# Substitutions in an antibody Fv against aconitate hydratase 2

Target, aconitate hydratase 2 from Gammaproteobacteria: MLADYKQHSAERAEKGIPPKPLTAEQVAQLVKLLQSAVPEEGDLLLQLLTHHVPSGVDDAAKIKAEFLDHIAQQKADSPLITREEAVRLLGTMQGDITYSH

Starting Fv, with heavy (HC) and light (LC) chains each numbered sequentially: VH: EVQLQESGPSLVKPSQTLSLTCSVTGDYLRFNYVSWIRKFPGNKLEYMGYIDFLGDTEYHPSLKSRISITRDTSKNQYYLQLNSVTTEDTATYYCARNAEGYWGQGTSVTVSS VL: DIVLTQSPATLSVTPGDSVSLSCRASQSISYYLHWYQQKSHESPRLLIKYASTLVSGIPSRFSGSGSGTDFTLSINSVETEDFGMYFCQQIYSFPYTFGGGTKLEIK

This is the structural model for those sequences.
Amino acid sequence: MLADYKQHSAERAEKGIPPKPLTAEQVAQLVKLLQSAVPEEGDLLLQLLTHHVPSGVDDAAKIKAEFLDHIAQQKADSPLITREEAVRLLGTMQGDITYSH
Amino acid sequence: EVQLQESGPSLVKPSQTLSLTCSVTGDYLRFNYVSWIRKFPGNKLEYMGYIDFLGDTEYHPSLKSRISITRDTSKNQYYLQLNSVTTEDTATYYCARNAEGYWGQGTSVTVSS
Amino acid sequence: DIVLTQSPATLSVTPGDSVSLSCRASQSISYYLHWYQQKSHESPRLLIKYASTLVSGIPSRFSGSGSGTDFTLSINSVETEDFGMYFCQQIYSFPYTFGGGTKLEIK
Repeated sequence: MLADYKQHSAERAEKGIPPKPLTAEQVAQLVKLLQSAVPEEGDLLLQLLTHHVPSGVDDAAKIKAEFLDHIAQQKADSPLITREEAVRLLGTMQGDITYSH
Repeated sequence: EVQLQESGPSLVKPSQTLSLTCSVTGDYLRFNYVSWIRKFPGNKLEYMGYIDFLGDTEYHPSLKSRISITRDTSKNQYYLQLNSVTTEDTATYYCARNAEGYWGQGTSVTVSS
Repeated sequence: DIVLTQSPATLSVTPGDSVSLSCRASQSISYYLHWYQQKSHESPRLLIKYASTLVSGIPSRFSGSGSGTDFTLSINSVETEDFGMYFCQQIYSFPYTFGGGTKLEIK
């Protein structure tokens, strides 16, 4: 997914437009990569999780929120995301109306 | 809390297939990785392989020709199949979950004629 | 395969002693090392992940240090419940491998 994303991002940048938000399938693959014992390109993976996932009721946002909640509860693990960072990231998602209910 | 329990035969004849089940109870976790590990007589541990939450597998190279790890997510069960066993496959077999480092109690398997 | 060598093979101590267990890797594995405890007739229990991160619920008398090829598990003031086997595991490169273990026993 990373190589395809980089190509997509570069093509959009040539046109002066941002890359498309990640799909639910892409977020599932991102979660798999974040759980790898030695994640390649960890800064990019964190940037994608933090900033490139659709907000709201999108299935992609649900996967992200569930993953972060599982890390916070120690039911999932990532060498890149501490329990404290997962809680912080969830808090930033709660500013989105769909999560504050 | 999460519990893992291995089950299957305790005795298998050489050249047969070893089939084990790992039953997971407690919290159901979408992002679960389940591993199979075995402990030989003499306390040597071998990581056999895993299946991730997308259903993708990775196998120890020495076992790749005869191992299969599968799952049934509706039953929260994970399966190990090891073909063409020999006496060298005699071990205690564990399933384990990656996040909390929880291991099952283990099941002792003897391969003998 | 990456070989992990644990030393000593057996460590005999009195409760209250502080001890250090060694794990040495055959090549650099950065910080991608876990420590497990296994008591008689029990399953392994994860103590330390990623060389130095204490797992929730594990007593603070356990700590881990090191990176690269040399790793140490330290137990400050050993308690009677700490006796048993200790294994290191590398999770740097598949196939993941375990050390041969250190037996911590009462003197």

Every structure and effect described here comes from a computer prediction, not a measurement.

## 1. HC L54M/LC K49H

In the starting design, which is the first baseline, HC L54 rests against target K32 and LC K49 forms a salt bridge with target D77. Good or bad for predicted binding: HC L54M/LC K49H?

Prediction: Very bad, so the baseline stays. The mutant cannot be placed reliably on the target. Histidine is mostly uncharged, so loss of the salt bridge is a plausible cause, though the methionine may contribute.

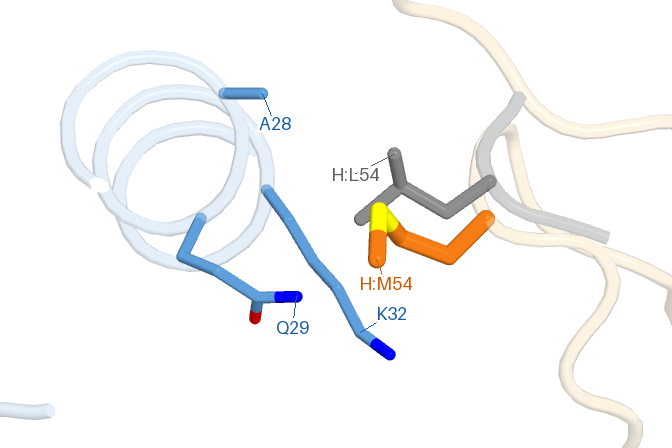
HC L54M on the baseline pose, with the old side chain gray, the new one orange, and target A28, Q29 and K32 blue. Only one of the repeated predictions is pictured each time, with dashes for its possible hydrogen bonds; the description keeps to bonds found in a majority of the models.

## 2. HC D27Y/D56P

HC D27 and D56 form salt bridges with target K75 and K32, respectively. Is HC D27Y/D56P expected to be a poorer binder than the baseline?

Prediction: Yes, a far poorer binder, and it is dropped. No dependable complex emerges. Both target lysines lose an acidic partner, which probably hurts, and proline may also distort CDR-H2.

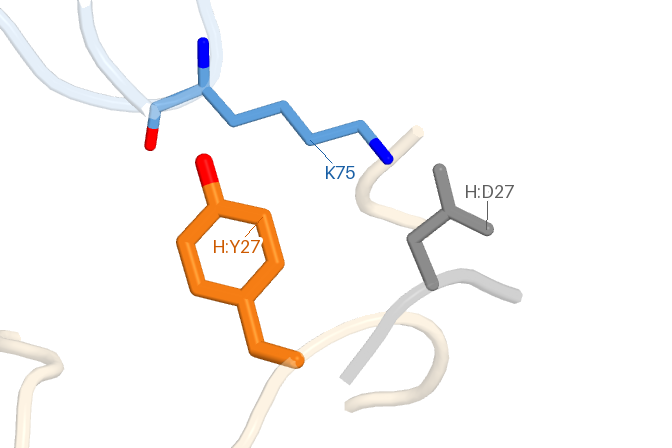
HC D27Y beside target K75, overlaid on the baseline pose.

## 3. HC L29W/F31E/E100L

HC F31 nestles among target V31, I63, E66, F67 and H70, and its backbone hydrogen-bonds to target Q35. HC L29 lies against target K75, while HC E100 grazes target Q74 and K75. True or false: HC L29W/F31E/E100L would boost predicted affinity?

Prediction: False; computed affinity falls sharply, and the baseline stands. The binding geometry is uncertain, but the likeliest problem is a charged glutamate replacing a ring in a largely hydrophobic pocket.

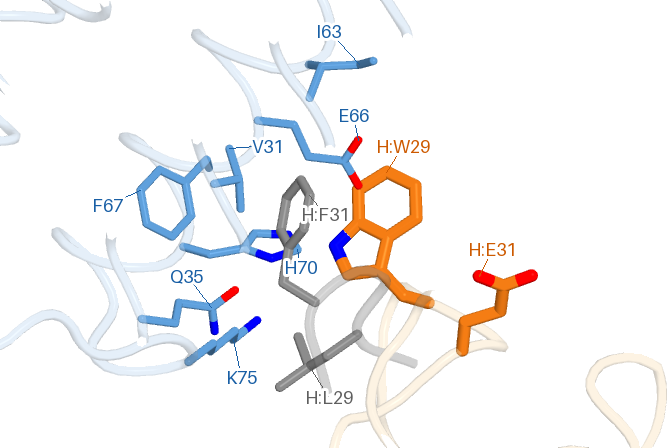
HC L29W/F31E on the baseline pose, with target V31, Q35, I63, E66, F67, H70 and K75.

## 4. HC L29S/A99G/E100L

HC L29 contacts target K75, HC A99 contacts target A76, and HC E100 only skims target Q74 and K75. Good or bad for predicted binding: HC L29S/A99G/E100L?

Prediction: Good, and this mutant becomes the baseline. HC S29 hydrogen-bonds to target H70 while still touching target K75, and HC L100 settles against target K75 and A76. HC G99 only brushes target D77, to which LC Y50 loses its hydrogen bond. The serine's bond and the leucine's nonpolar packing plausibly outweigh the losses, but their shares cannot be separated.

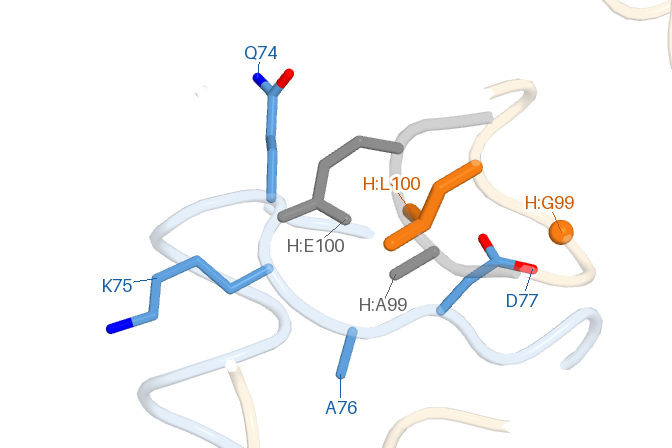
HC A99G/E100L with target Q74, K75, A76 and D77.

## 5. HC D52Q/L100W

HC D52 makes a salt bridge with target K32, and HC L100 sits against target K75 and A76. Is HC D52Q/L100W modelled as a poorer binder than the baseline?

Prediction: Yes, a poorer binder, so it is not kept. HC Q52 still touches target K32 but cannot pair with its charge, and HC W100 finds no lasting contact. HC N98 gains a hydrogen bond to target Q35, while HC Y33 loses one to the target K32 backbone and HC F53 leaves target A28. The missing salt bridge and leucine packing may both matter.

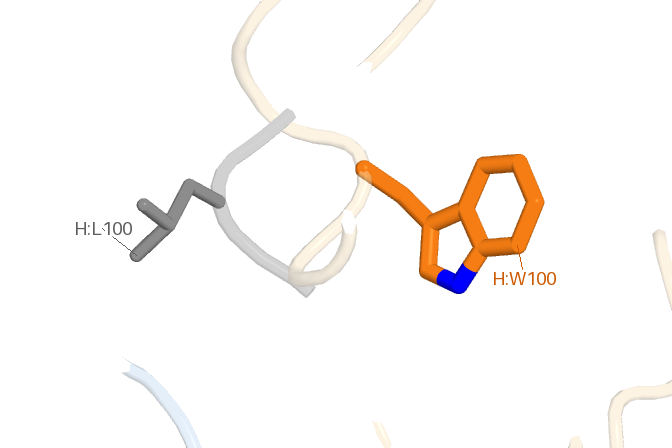
HC L100W, with the baseline laid onto the mutant's pose and no target residue near enough to draw.

## 6. HC Y33F/D52E

HC Y33 hydrogen-bonds to the backbone of target K32 and leans on target Q35, while HC D52 pairs with that lysine's charge. True or false: HC Y33F/D52E would raise predicted affinity?

Prediction: False; modelled affinity drops steeply, and the baseline is unchanged. The Fv shifts, and neither new residue holds a stable contact. HC F53 parts from target A28, and LC Y32 from target A37 and V38. Although both substitutions are conservative, the longer acid may fit poorly beside target K32.

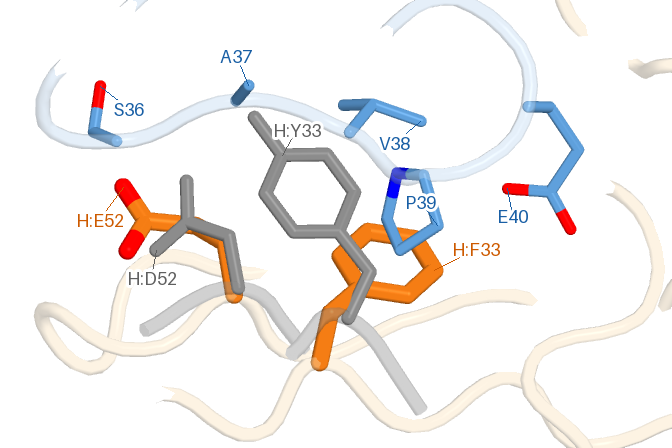
HC Y33F/D52E with target S36, A37, V38, P39 and E40, the baseline laid onto the mutant's pose.

## 7. HC Y28S/Y33H

HC Y28 makes only glancing contact with target K75. HC Y33 bonds to the target K32 backbone and touches target Q35. Good or bad for predicted binding: HC Y28S/Y33H?

Prediction: Good, and both substitutions are carried forward. HC S28 has no persistent contact and HC H33 just reaches target Q35, so the benefit seems indirect. LC Y31 and Y32 gain hydrogen bonds to the backbones of target P79 and A37, respectively, and LC Y32 meets target P39. HC F31 loses its bond to target Q35, and LC I91 leaves target A37. Smaller HC side chains may let the LC sit more favorably.

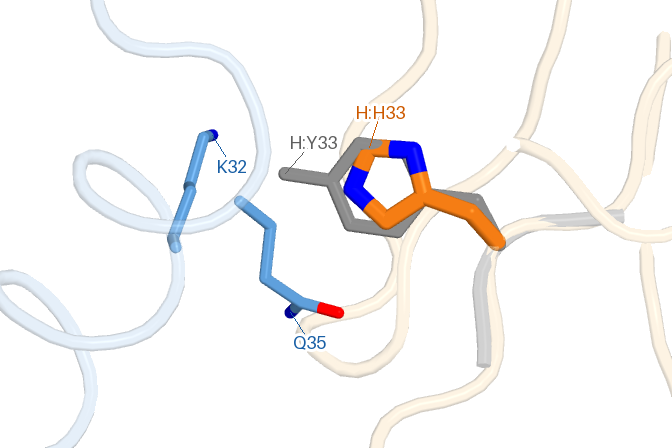
HC Y33H with target K32 and Q35.

## 8. HC R30K/F53L

HC R30 forms a salt bridge with target E66, and HC F53 covers target A28, V31 and K32 along a helix. Is HC R30K/F53L expected to bind more poorly than the baseline?

Prediction: Yes, much more poorly, and it is discarded. Its placement is too uncertain to assign contacts. Lysine keeps the charge and leucine the hydrophobicity, which suggests that arginine's reach, the flat ring or both are important.

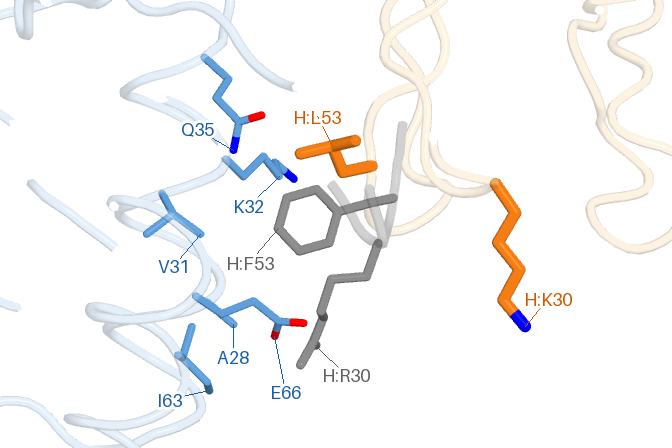
HC R30K/F53L with target A28, V31, K32, Q35, I63 and E66.

## 9. HC L100P/LC Y50F

HC L100 contacts target K75 and A76. LC Y50 lies along target D77, S78 and P79, and in this baseline again hydrogen-bonds to the aspartate. True or false: HC L100P/LC Y50F would boost predicted affinity?

Prediction: False; computed affinity is far lower, and the baseline holds. HC P100 merely grazes target Q74 and K75, and LC F50 retains only target P79. The LC contacts gained in mutant 7 disappear, while the HC F31 and LC I91 contacts lost there return. Removing the tyrosine hydroxyl and the leucine probably loosens the hold on this target loop.

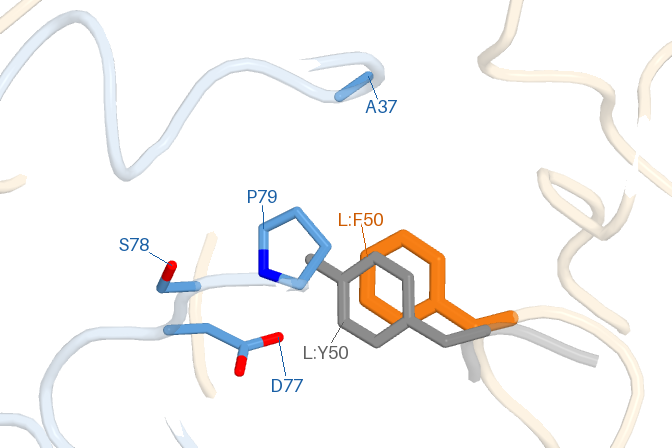
LC Y50F with target A37, D77, S78 and P79.

## 10. HC R30I/G99P/L100Q

HC R30 pairs with target E66, HC G99 brushes target D77, and HC L100 rests on target K75 and A76. Good or bad for predicted binding: HC R30I/G99P/L100Q?

Prediction: Bad, so the mutant is set aside. HC I30 touches target E66 without a salt bridge. HC P99 fits against target A76 and D77, and HC Q100 and S29 both hydrogen-bond to the target K75 backbone. These additions apparently fail to make up for the lost charge pair or the lost leucine.

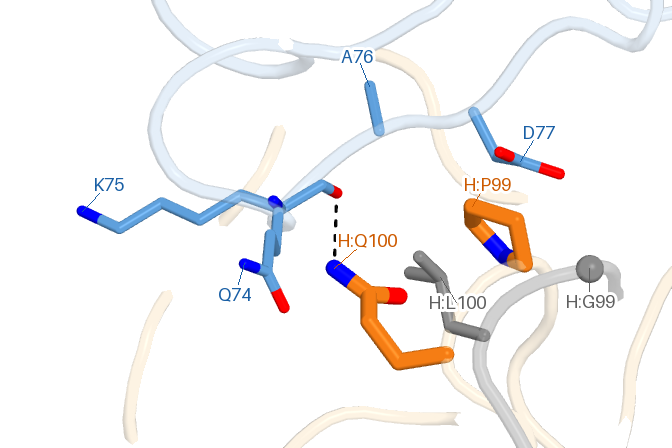
HC G99P/L100Q with target Q74, K75, A76 and D77.

## 11. HC F31A/LC Y50T/LC Y92S

HC F31 fills the pocket between the target helices, LC Y50 lines target D77 to P79, and LC Y92 touches target P39. Is HC F31A/LC Y50T/LC Y92S predicted to be a poorer binder than the baseline?

Prediction: Yes, a far poorer binder, and none of the three is retained. No trustworthy binding arrangement is found. Replacing three aromatic rings with small side chains likely removes too much packing surface.

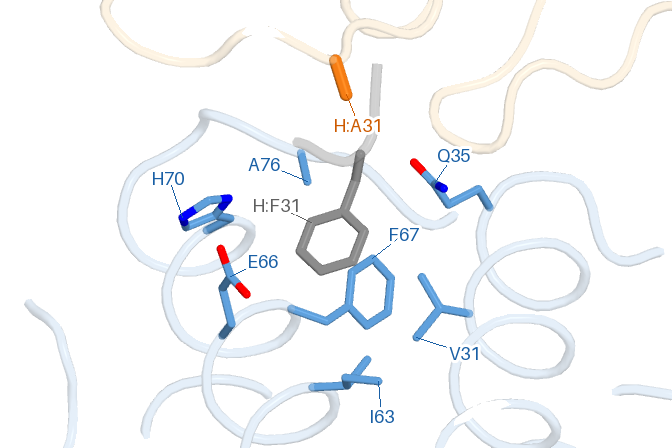
HC F31A on the baseline pose, with target V31, Q35, I63, E66, F67, H70 and A76.

## 12. HC H33P/F53Y

HC H33 lightly contacts target Q35, and HC F53 lies across target A28, V31 and K32. True or false: HC H33P/F53Y would raise predicted affinity?

Prediction: True, modelled affinity goes up, and this is the new baseline. HC Y53 keeps the ring's contacts and adds a hydrogen bond to the target A28 backbone, while HC P33 hardly engages target Q35. HC F31 regains its bond to target Q35, HC N32 replaces HC R97 in bonding to the target K75 backbone, and LC Y32 loses its bond to target A37. The added hydroxyl is a plausible contributor, though proline may also help by shaping CDR-H1.

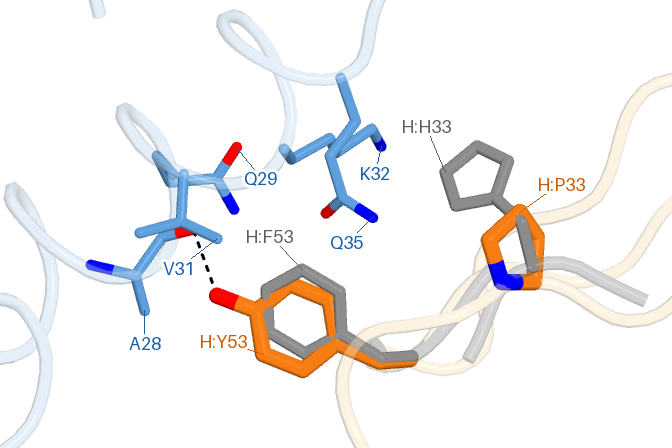
HC H33P/F53Y with target A28, Q29, V31, K32 and Q35.

## 13. HC D52A/HC L54P/LC Y50R

HC D52 pairs with target K32, and HC L54 touches target A28, Q29 and K32. LC Y50 hydrogen-bonds to target D77 and rests on target P79. Good or bad for predicted binding: HC D52A/HC L54P/LC Y50R?

Prediction: Very bad, and the baseline remains. LC R50 makes a salt bridge with target D77, and HC D56 gains contacts with target Q29 and K32. However, HC A52 has no steady partner, HC P54 reaches only target A28, and HC Y53 loses its hydrogen bond and its packing against target V31 and K32. Disruption of CDR-H2 seems to outweigh the new charge pair.

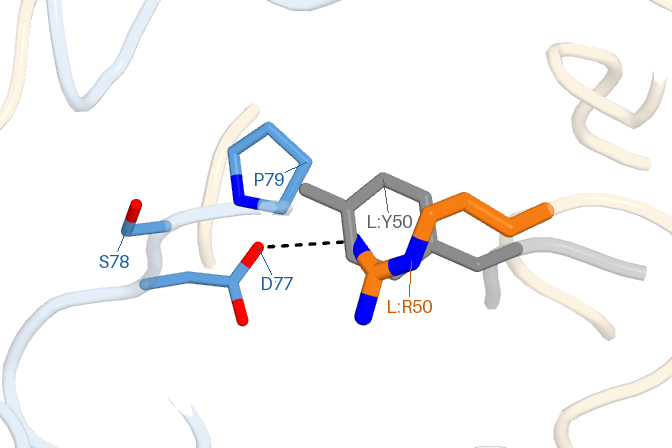
LC Y50R with target D77, S78 and P79.

## 14. HC L54F/LC S56Y

HC L54 sits against target A28, Q29 and K32, while LC S56 scarcely reaches target Q74. Is HC L54F/LC S56Y expected to be a poorer binder than the baseline?

Prediction: Yes, by a wide margin, so it is dropped. LC Y56 now packs against target Q74 and HC L100 reaches target D77, but HC F54 misses target Q29. HC Y53 loses its bond to target A28 and its contact with target V31, and HC R30 stops packing against target E66. Either larger ring could be nudging these residues out of place.

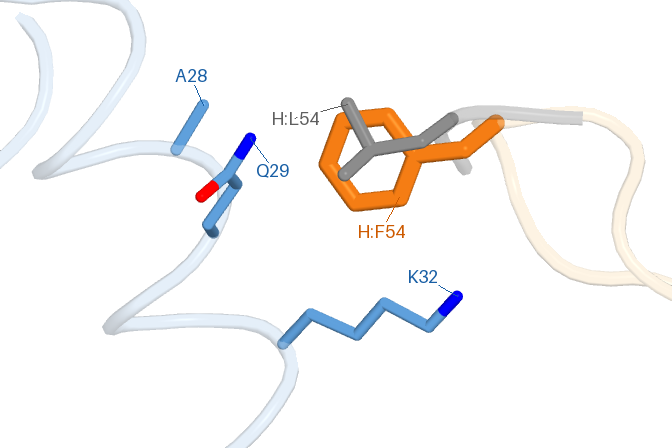
HC L54F with target A28, Q29 and K32.

## 15. HC S29L/Y53F/L100Y

HC S29 hydrogen-bonds to target H70, HC Y53 bonds to the target A28 backbone, and HC L100 contacts target K75 and A76. True or false: HC S29L/Y53F/L100Y would boost predicted affinity?

Prediction: False; computed affinity goes down, and the baseline is kept. HC L29 still touches target K75 and HC F53 keeps the ring's packing, but both hydrogen bonds vanish. HC Y100 adds contact with target D77, including a bond to its backbone, while LC Y32 leaves target P39. The result is consistent with the two removed hydroxyls being useful, although neither is tested alone.

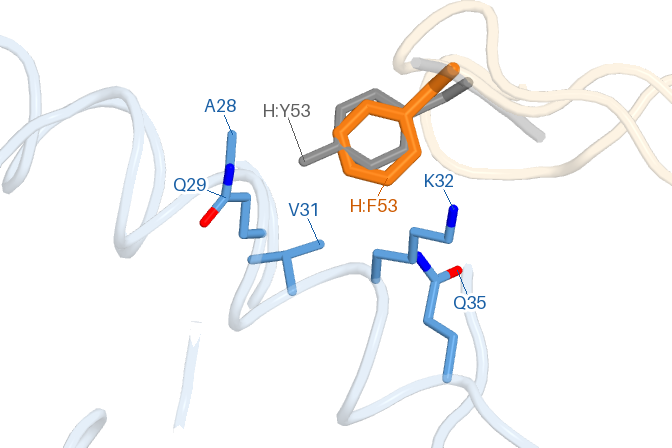
HC Y53F with target A28, Q29, V31, K32 and Q35.

## 16. HC Y53R/LC Y92L

HC Y53 spans target A28, V31 and K32, and LC Y92 now leans on target V38. Good or bad for predicted binding: HC Y53R/LC Y92L?

Prediction: Very bad, and neither substitution is adopted. The modelled complex is unreliable. Arginine would bring a positive charge close to target K32, which may add repulsion to the cost of losing two rings.

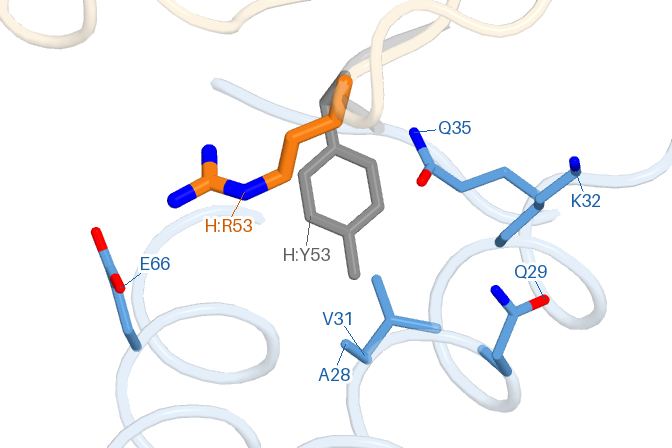
HC Y53R on the baseline pose, with target A28, Q29, V31, K32, Q35 and E66.

## 17. HC F31D/HC P33S/LC Y31H

HC F31 occupies the pocket around target I63 and F67. HC P33 and LC Y31 only skim target Q35 and P79, respectively. Is HC F31D/HC P33S/LC Y31H modelled as a poorer binder than the baseline?

Prediction: Yes, a much poorer binder, leaving the baseline in place. The Fv finds no convincing position. As in mutant 3, an acid at the hydrophobic pocket is the main suspect, because burying a charge is costly.

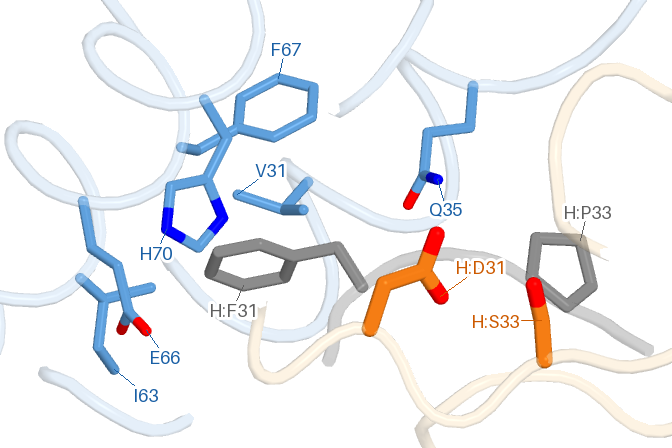
HC F31D/P33S on the baseline pose, with target V31, Q35, I63, E66, F67 and H70.

## 18. HC F31L/LC Y32P

HC F31 contacts target V31, I63, E66, F67 and H70, while LC Y32 touches target A37, P39 and P79. True or false: HC F31L/LC Y32P would raise predicted affinity?

Prediction: False; expected affinity falls a long way, and the mutant is not kept. HC L31 retains the backbone bond to target Q35 but packs only against target E66 and F67. LC P32 touches just target A37, which LC Y50 now also meets. HC R30 loses its packing against target E66, and HC N32 its bond to target K75. Both replacements are probably too small to cover what the rings cover.

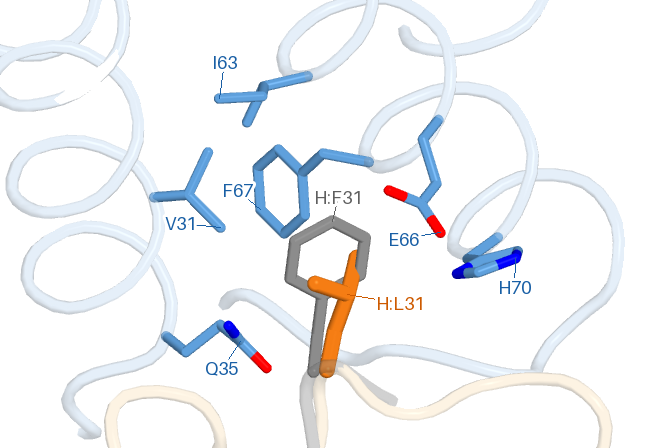
HC F31L with target V31, Q35, I63, E66, F67 and H70.

## Which design comes out best?

Mutant 12 is the best overall and is predicted to bind far better than the start, with a confidently modelled interface. It carries HC Y28S/L29S/Y33P/F53Y/A99G/E100L, accumulated through mutants 4, 7 and 12, and an unchanged LC.

Final sequence: VH: EVQLQESGPSLVKPSQTLSLTCSVTGDSSRFNPVSWIRKFPGNKLEYMGYIDYLGDTEYHPSLKSRISITRDTSKNQYYLQLNSVTTEDTATYYCARNGLGYWGQGTSVTVSS VL: DIVLTQSPATLSVTPGDSVSLSCRASQSISYYLHWYQQKSHESPRLLIKYASTLVSGIPSRFSGSGSGTDFTLSINSVETEDFGMYFCQQIYSFPYTFGGGTKLEIK

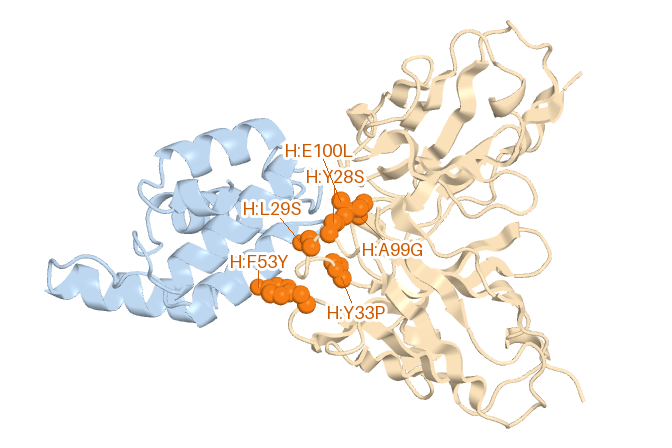
The whole final complex, with the target pale blue, the binder pale orange, and side chains that differ from the start as orange spheres.

## What does this target want from a binder?

Every mutant combines substitutions, so preferences at single positions are inferences. On the target helices, the predictions favor phenylalanine at HC 31 to fill the pocket formed by target V31, I63, E66, F67 and H70. Beside it, they favor arginine at HC 30 for target E66 and a small hydrogen-bonding serine at HC 29 for target H70. Around target K32, they favor aspartates at HC 52 and 56, leucine at HC 54, and a tyrosine at HC 53 that both covers the helix and bonds to its backbone.

On the target loops, the predictions favor leucine at HC 100 against target K75 and A76, with LC K49 and Y50 offering a positive charge and a hydroxyl to target D77. Aromatic LC Y32 and Y92 cover target A37 to P39. At HC 28 and 33, side chains smaller than tyrosine are compatible with better predicted binding.

The predictions disfavor acidic or smaller residues at HC 31, removal of the existing salt bridges, and replacement of the contacting rings at HC 53 and LC 32, 50 and 92 with nonaromatic side chains. Extra bulk at HC 54 or 100 appears only in mutants that fare worse, where new contacts do not seem to repay the established ones that are lost.